# Fitting a helical minibinder to a bacterial UPF0033 protein

The starting design is a 93-residue minibinder that lays its second and third helices against its target, a bacterial UPF0033 domain-containing protein. All structures and binding effects described here are computed, and none has been measured in a lab.

Target sequence: MSNDERSVETIELNILGQVCPACLLVVLKQINQYRERLRNDTARLLVRTDHRDTTRTVPASAQKMGLAVEVRKVETWYEISIGGKS

Starting binder: SPNEEAYRELVRLIRELIREVRELIREMRRAGKPEFRQAIRDTERMVKGLKDFLQILLENPNDPELKAVAPDVVRLVRAYIRKVRRRIRAVLQ

Predicted complex (target, then binder):
Amino acid sequence: MSNDERSVETIELNILGQVCPACLLVVLKQINQYRERLRNDTARLLVRTDHRDTTRTVPASAQKMGLAVEVRKVETWYEISIGGKS
Amino acid sequence: SPNEEAYRELVRLIRELIREVRELIREMRRAGKPEFRQAIRDTERMVKGLKDFLQILLENPNDPELKAVAPDVVRLVRAYIRKVRRRIRAVLQ
Repeated sequence: MSNDERSVETIELNILGQVCPACLLVVLKQINQYRERLRNDTARLLVRTDHRDTTRTVPASAQKMGLAVEVRKVETWYEISIGGKS
Repeated sequence: SPNEEAYRELVRLIRELIREVRELIREMRRAGKPEFRQAIRDTERMVKGLKDFLQILLENPNDPELKAVAPDVVRLVRAYIRKVRRRIRAVLQ
């Protein structure tokens, strides 16, 4: 385990109310911009969505880009955390 | 390769979607109804997002990870083009 105490930047992306294909394209744009920092775990992308389909399409795409993904339901929406190597 | 073919198809489809969404905007503006005002603003924002993504695709023609996701995005964009065409028809009625 790394002893690196540097803060990991959380990049928040709120796409509540947004419909496809915008949901996936906005997420892919953010992944492209921060790819190396997401891969080396110096940043995390936290996506908030109220569309269940996004919890399938975003993880599938992020995993194909080599990133680890966790999905969590929070009350009436979903949080998708992207970061680290898969 | 299938991923390379999907990537080229995705570029084509994003351009097509931009054309269809611009047509939707033109028809909503031509109709001139006040209730379309917010929809026009939202749809103009969609065009910006599509153009931004298209630029990413064009600037990264050899990116294997973007190519790997292209088949998934192709499916979604095709579905959305059909939805936009239905909306254009609805505005014209």

In the middle of the interface, binder Phe53 rests on target Leu25 and Leu28, while binder Val69 meets target Ser61, Lys64 and Met65. At one end, binder Met46 and Tyr80 cover target Ala22 and Pro21. Salt bridges line the rim: the binder's Asp52 pairs with the target's Lys29, Asp63 with Arg35, Glu65 with Arg35 and Arg39, and Asp72 with Lys64.

Each variant is built from, and compared with, the best design so far, called the working design.

## The central leucines and their flanks

Mutating Thr43 to Asn and Tyr80 to Trp is predicted to disfavor complex formation. Position 43 has no lasting target contact either way, and Trp80 lies on target Pro21 as the tyrosine does. The larger ring may fit less well, but the contacts offer no clear explanation.

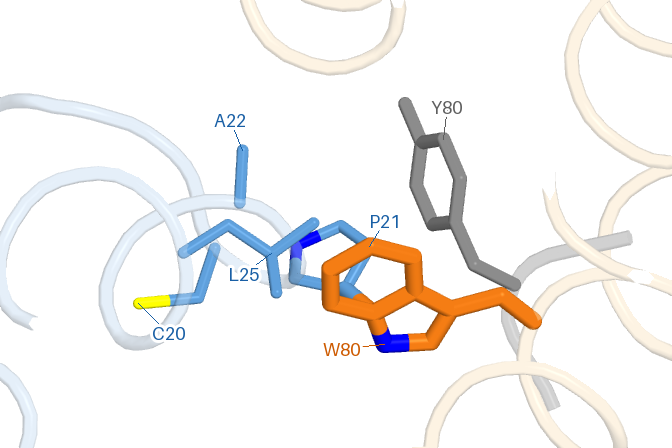
Tyr80 to Trp near target Pro21, with the old side chain gray, the new one orange and target residues blue. Dashes in these pictures mark polar contacts in a single prediction; the text goes by what most predictions agree on, which may be fewer bonds.

With Val69 to Tyr, predicted affinity is severely compromised. Valine fits against target Ser61, Lys64 and Met65, whereas the variant has no reliable placement on the target. A bulky ring probably needs more room than this spot offers.

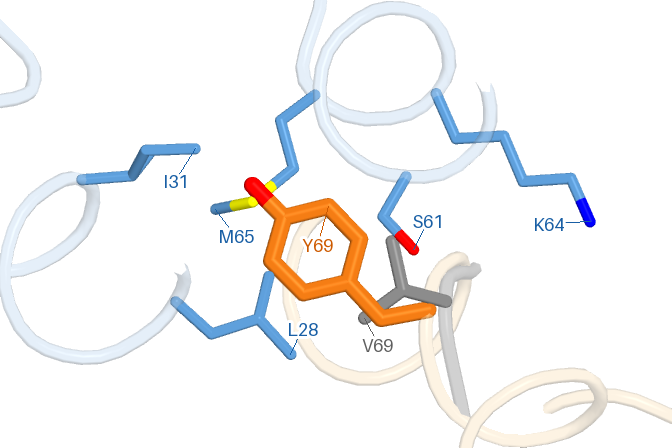
Val69 to Tyr, laid onto the earlier pose, beside target Ser61, Lys64 and Met65.

Next is Phe53 to Ile, and computed affinity worsens. Isoleucine keeps target Leu25 but trades Leu28 for Lys29, which binder Asp52 now also leans on. The shorter, branched side chain seems unable to span both leucines as the ring does.

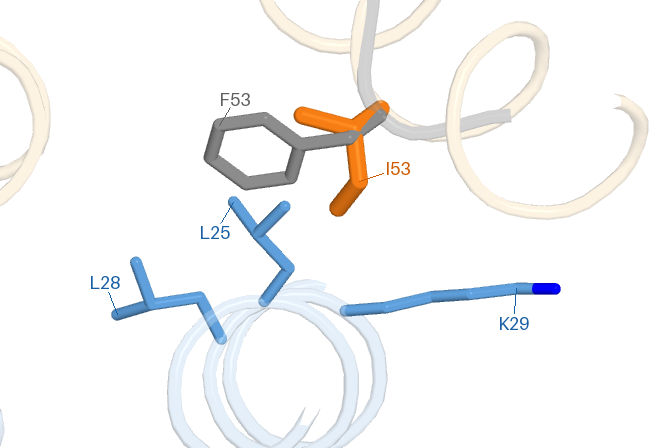
Phe53 to Ile with target Leu25, Leu28 and Lys29.

For Asn60 to Val with Val73 to Met, modelled binding goes down. Loop position 60 loses a faint contact with target Asn32. Val73 only grazes the target's leucines, while methionine presses on Leu25, Leu28 and Lys29, and the binder sits differently. The added reach may come at the expense of the original fit.

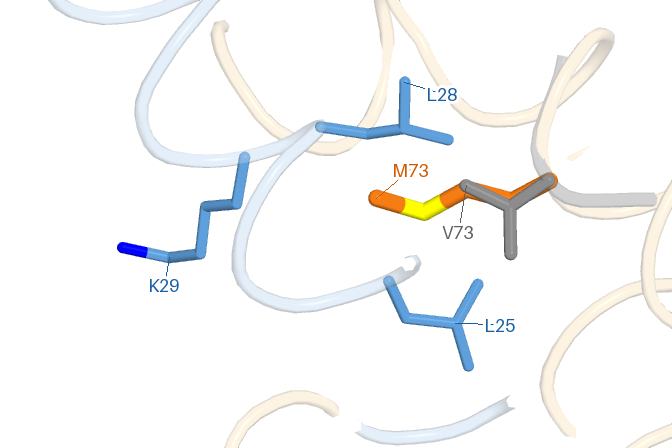
Val73 to Met near target Leu25, Leu28 and Lys29, with the old binder laid onto the new pose.

Met46 to Leu with Val69 to His is expected to make a far weaker binder. The original residues meet target Ala22 and the patch around Met65, respectively, and the variant finds no convincing pose. Crowding by another ring at 69 is plausible, though the leucine could contribute.

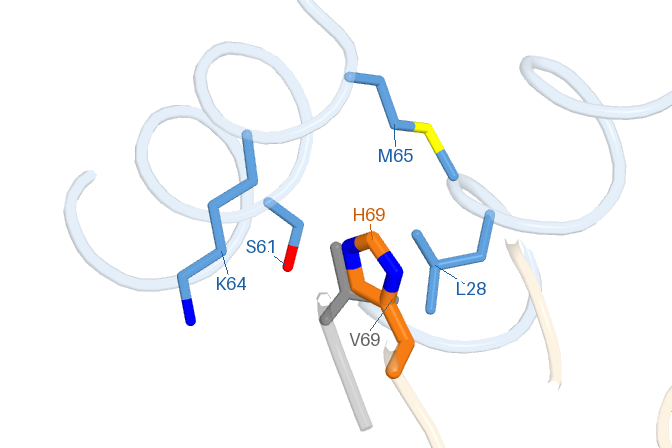
Val69 to His among target Leu28, Ser61, Lys64 and Met65.

## Around the target's Pro21 loop

Incorporating Ile14 to Val and Tyr80 to Phe sharply reduces predicted affinity. Position 14, on the first helix, loses its light touch on target Leu25. Phe80 still covers target Pro21, and binder Asp52 gains packing on target Lys29. These small shifts leave the large drop unexplained.

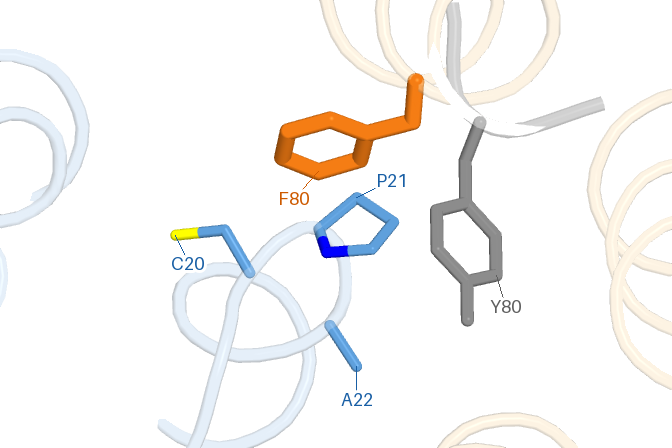
Tyr80 to Phe beside target Cys20, Pro21 and Ala22.

Leu76 to Asp likely disfavors complex formation, according to the prediction. Both side chains merely brush target Pro21, Leu24 and Thr57, and binder Asp52 again settles against target Lys29. The cost may come from placing a carboxylate near a mostly nonpolar surface that offers no counter-charge.

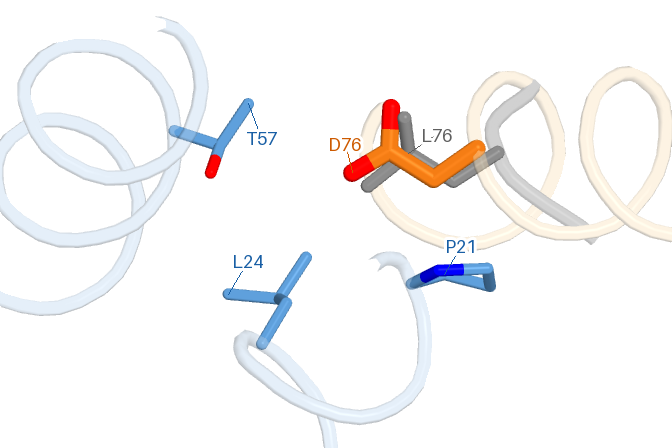
Leu76 to Asp facing target Pro21, Leu24 and Thr57.

With Asn60 to Met and Tyr80 to Leu, modelled affinity is badly compromised. Asn60 only skims target Asn32, while Tyr80 lies on target Pro21, and the variant's pose is uncertain. Aromatic faces pack well against proline, so losing the ring is a reasonable suspect, though it is not tested alone.

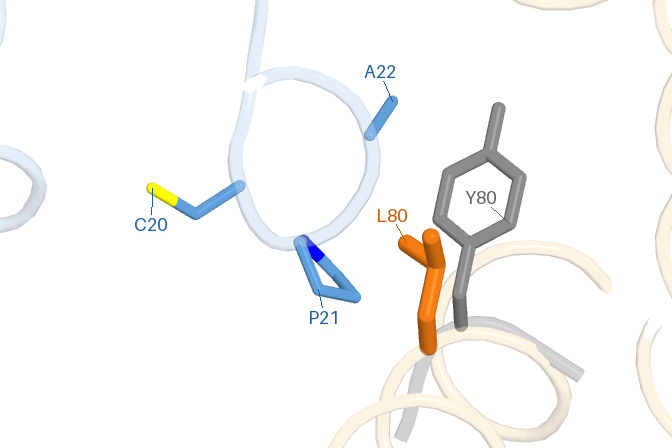
Tyr80 to Leu next to target Cys20, Pro21 and Ala22.

Then comes Val69 to Tyr with Tyr80 to Ile, and predicted affinity worsens greatly. Residues that meet target Met65 and Pro21 change together, and no dependable pose emerges. Tyr69 causes a large drop by itself, so this says little about Ile80.

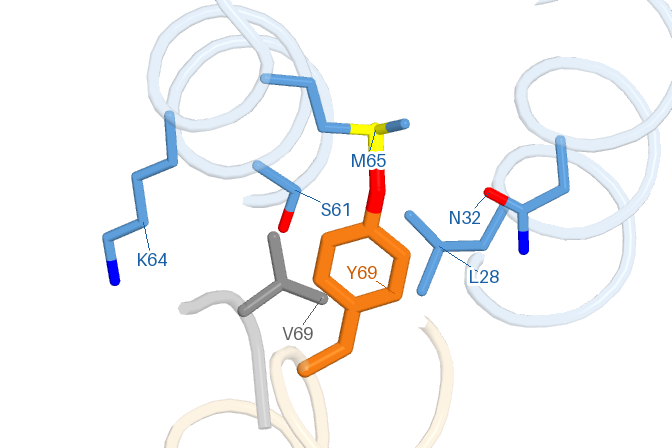
Val69 to Tyr with target Leu28, Asn32, Ser61, Lys64 and Met65.

## From the hydrophobic center to the basic rim

Phe53 to Met with Leu76 to Ala is predicted to leave the binder much less potent. The ring on target Leu25 and Leu28 becomes a flexible chain, and the side chain near target Pro21 shrinks to a methyl. The variant cannot be placed with confidence, perhaps because too much hydrophobic packing is gone.

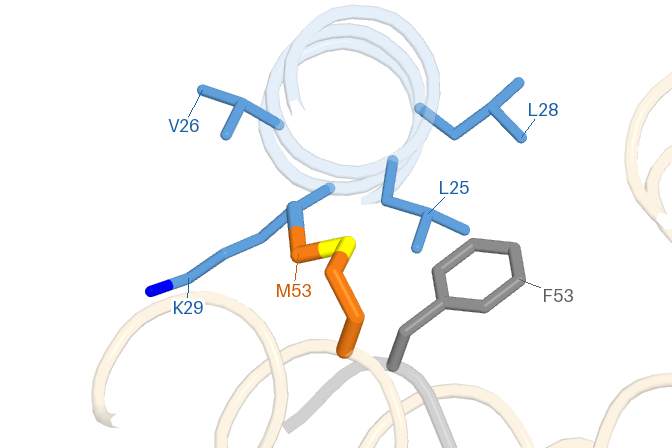
Phe53 to Met near target Leu25, Val26, Leu28 and Lys29.

Introducing Glu65 to Tyr reduces computed affinity. Tyrosine lies against target Arg35, Arg39 and Met65 and hydrogen-bonds to Arg39, but both of glutamate's salt bridges disappear. Binder Met46 and Leu76 also gain packing on target Val19 and Pro21. Negative charge appears to be worth more here than the extra contacts.

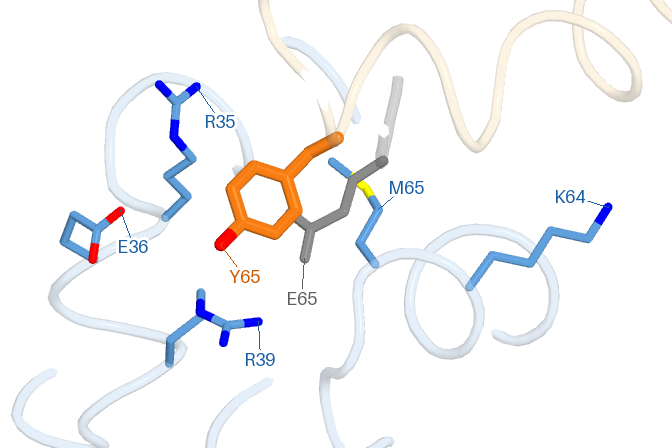
Glu65 to Tyr beside target Arg35, Arg39 and Met65.

Leu17 to Phe with Ala68 to Glu is expected to strongly disfavor complex formation. Leu17 has no stable target contact here, and Ala68 just reaches target Lys64. Glutamate beside lysine looks attractive, yet the variant has no trustworthy pose. Phe17 might disturb the binder's own helix packing, but the cause is unresolved.

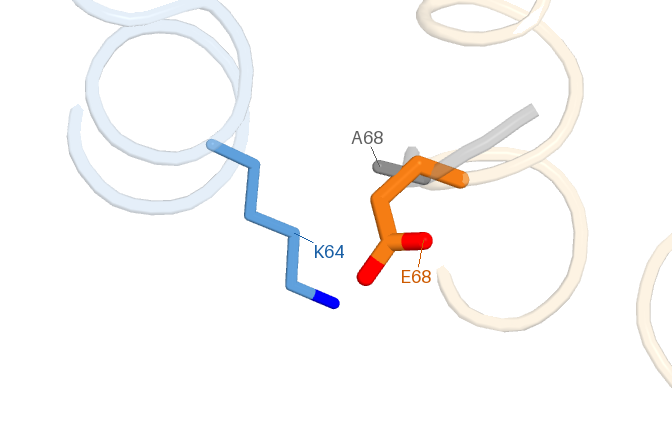
Ala68 to Glu next to target Lys64.

With Phe53 to Asn alone, predicted affinity is heavily compromised. A small polar amide replaces the ring covering target Leu25 and Leu28, and the pose becomes unreliable. Together with the milder loss for isoleucine, this suggests that the site needs both size and hydrophobicity.

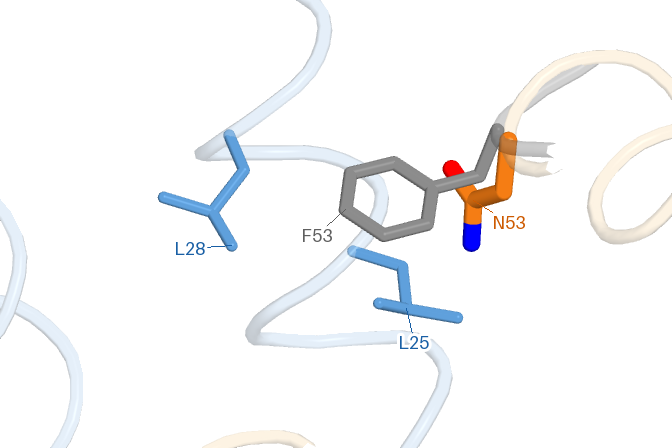
Phe53 to Asn, laid onto the earlier pose, against target Leu25 and Leu28.

The next variant combines Glu65 to Asp with Ile88 to Lys, and computed affinity improves. Aspartate keeps the salt bridges to target Arg35 and Arg39 and the contact with Met65, while position 88 has no steady target contact before or after. Elsewhere, binder Asp42 and Met46 gain target Val19, and binder Arg45 hydrogen-bonds to the backbone of target Gly17, although Val69 loses target Lys64.

The shorter acid may let the second helix settle closer to the target's loop, but its effect cannot be separated from the lysine's. Both mutations enter the working design, until now the starting sequence.

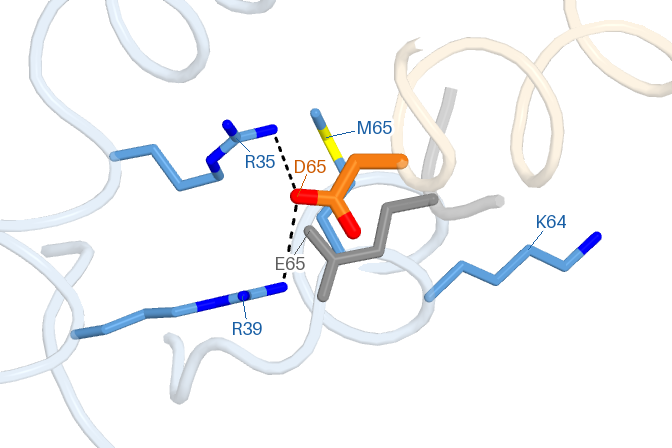
Glu65 to Asp with target Arg35, Arg39, Lys64 and Met65.

For Asp65 to Tyr with Tyr80 to His, predicted binding goes down. His80 retains the working design's packing on target Cys20 and Pro21 and adds a hydrogen bond to the Cys20 backbone. Tyr65 touches target Arg35 and Met65 but forms no salt bridges, and binder Asp63 loses a hydrogen bond to target Asn32. The earlier Tyr65 variant points to the missing charge as a likely cause.

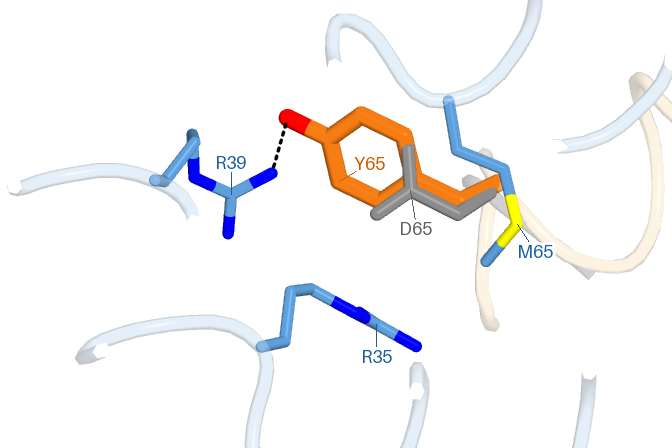
Asp65 to Tyr near target Arg35, Arg39 and Met65.

## The binder's first and third helices

Leu17 to Val is predicted to make the binder more potent, and it joins the working design. By this stage Leu17 touches target Pro21, a contact that valine gives up. Binder Leu50 gains target Leu25, and binder Arg45 swaps its hydrogen bond to target Gly17 for packing on Gln18.

On the other hand, binder Asp42 leaves target Val19, Asp63 loses its hydrogen bond to target Asn32, and Lys48 approaches the like-charged target Lys29. A smaller residue may help the helices settle, but these mixed changes give no clear reason.

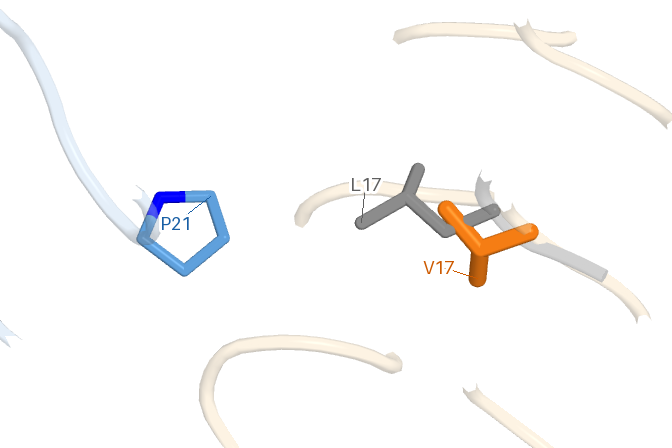
Leu17 to Val near target Pro21.

Incorporating Asp63 to Glu and Ala68 to Trp greatly reduces modelled affinity. Glu63 keeps the salt bridge to target Arg35. Where alanine hardly reaches target Lys64, tryptophan lies against it and hydrogen-bonds to its backbone. Binder Asp52 loses packing on target Lys29, and binder Lys48 moves away from that lysine. The contacts do not account for so large a loss.

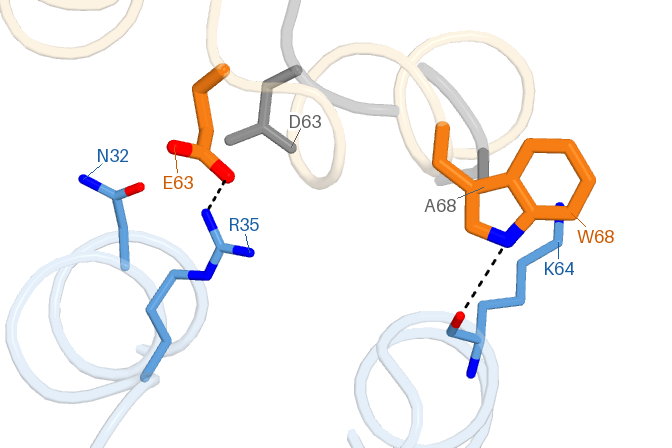
Asp63 to Glu and Ala68 to Trp with target Asn32, Arg35 and Lys64.

Glu9 to Arg with Leu66 to Trp is predicted to favor complex formation, and both are carried forward. Neither residue at position 9 holds a target contact. Leu66 only skims target Asn32, Arg35 and Met65, whereas tryptophan packs against Leu28, Asn32 and Met65.

Binder Val69 also gains target Leu28, Val73 gains target Leu25, and Asp42 regains target Val19. In exchange, binder Arg45, Ile56 and Val69 lose their packing on target Gln18, Lys29 and Lys64, respectively. The broad indole plausibly fills spare room beside the hydrophobic center, though Arg9 may contribute too.

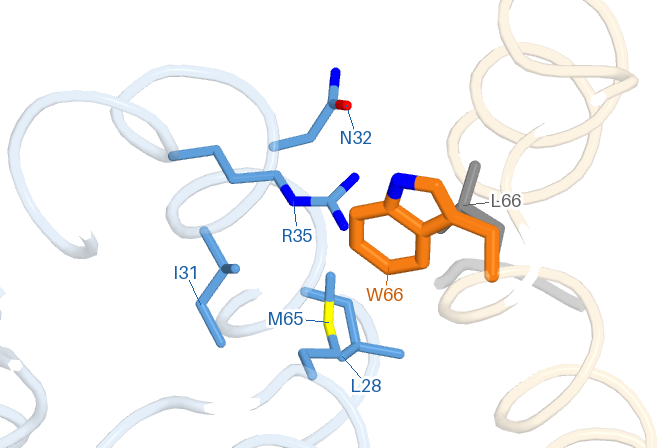
Leu66 to Trp among target Leu28, Ile31, Asn32, Arg35 and Met65.

With Leu76 to Trp and Val77 to Leu, expected affinity is severely compromised. Leu76 now rests on target Pro21 and Thr57, and tryptophan trades Thr57 for Leu24 and Leu25. Position 77 loses a slight contact with target Pro21. Binder Met46 and Ile56 gain target Leu25 and Lys29, but Val69 and Val73 lose their hold on the central leucines. The added bulk may lever the third helix away.

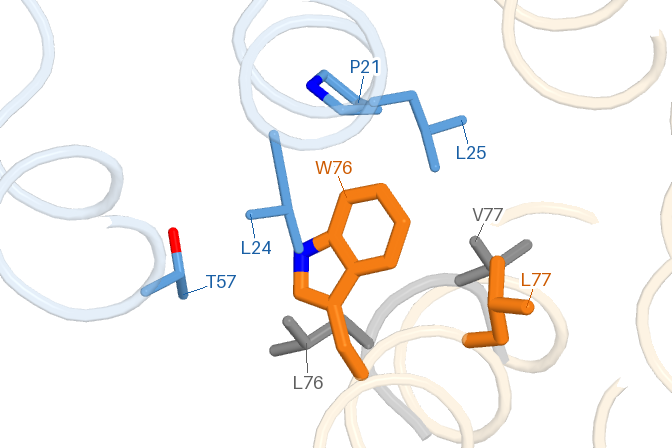
Leu76 to Trp and Val77 to Leu facing target Pro21, Leu24, Leu25 and Thr57.

## What this target wants

The best design carries Glu9 to Arg, Leu17 to Val, Glu65 to Asp, Leu66 to Trp and Ile88 to Lys. It is predicted to bind far better than the starting design, with a confidently modelled interface.

Final binder: SPNEEAYRRLVRLIREVIREVRELIREMRRAGKPEFRQAIRDTERMVKGLKDFLQILLENPNDPDWKAVAPDVVRLVRAYIRKVRRRKRAVLQ

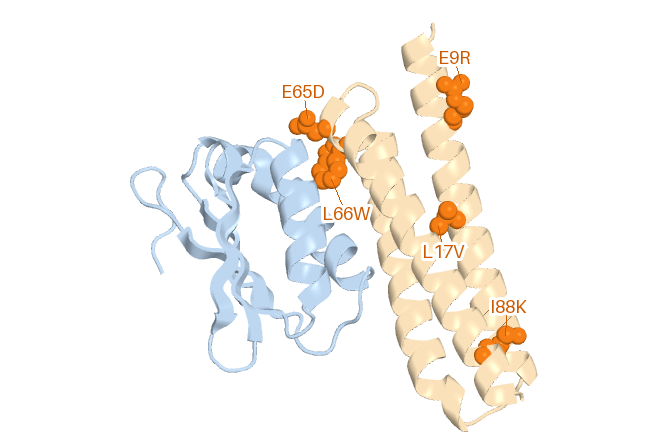
The final complex, with the target pale blue, the binder pale orange and side chains that differ from the start as orange spheres.

The predictions favor a hydrophobic cover over target Leu25, Leu28 and Met65. The binder supplies it with an aromatic Phe53, supported by Leu50, a broad Trp66, and compact valines at 69 and 73. Around target Pro21, they favor retaining Met46, a medium-sized nonpolar Leu76, and Tyr80, although every replacement at 46 or 80 comes with a second mutation. On the first helix, valine is preferred to leucine at 17 despite making no steady target contact.

The target's basic rim calls for acids. In the final model, binder Asp52 pairs with target Lys29, Asp63 and Asp65 with Arg35, and Asp72 with Lys64.

The predictions argue against rings at binder position 69, smaller or polar residues at 53, a negative charge at 76, added bulk at 76 and 77 together, and trading the acid at 65 for tyrosine. Extra contacts alone are a poor guide: a larger side chain seems to pay off only where it extends the central patch and leaves the rim's acids in place.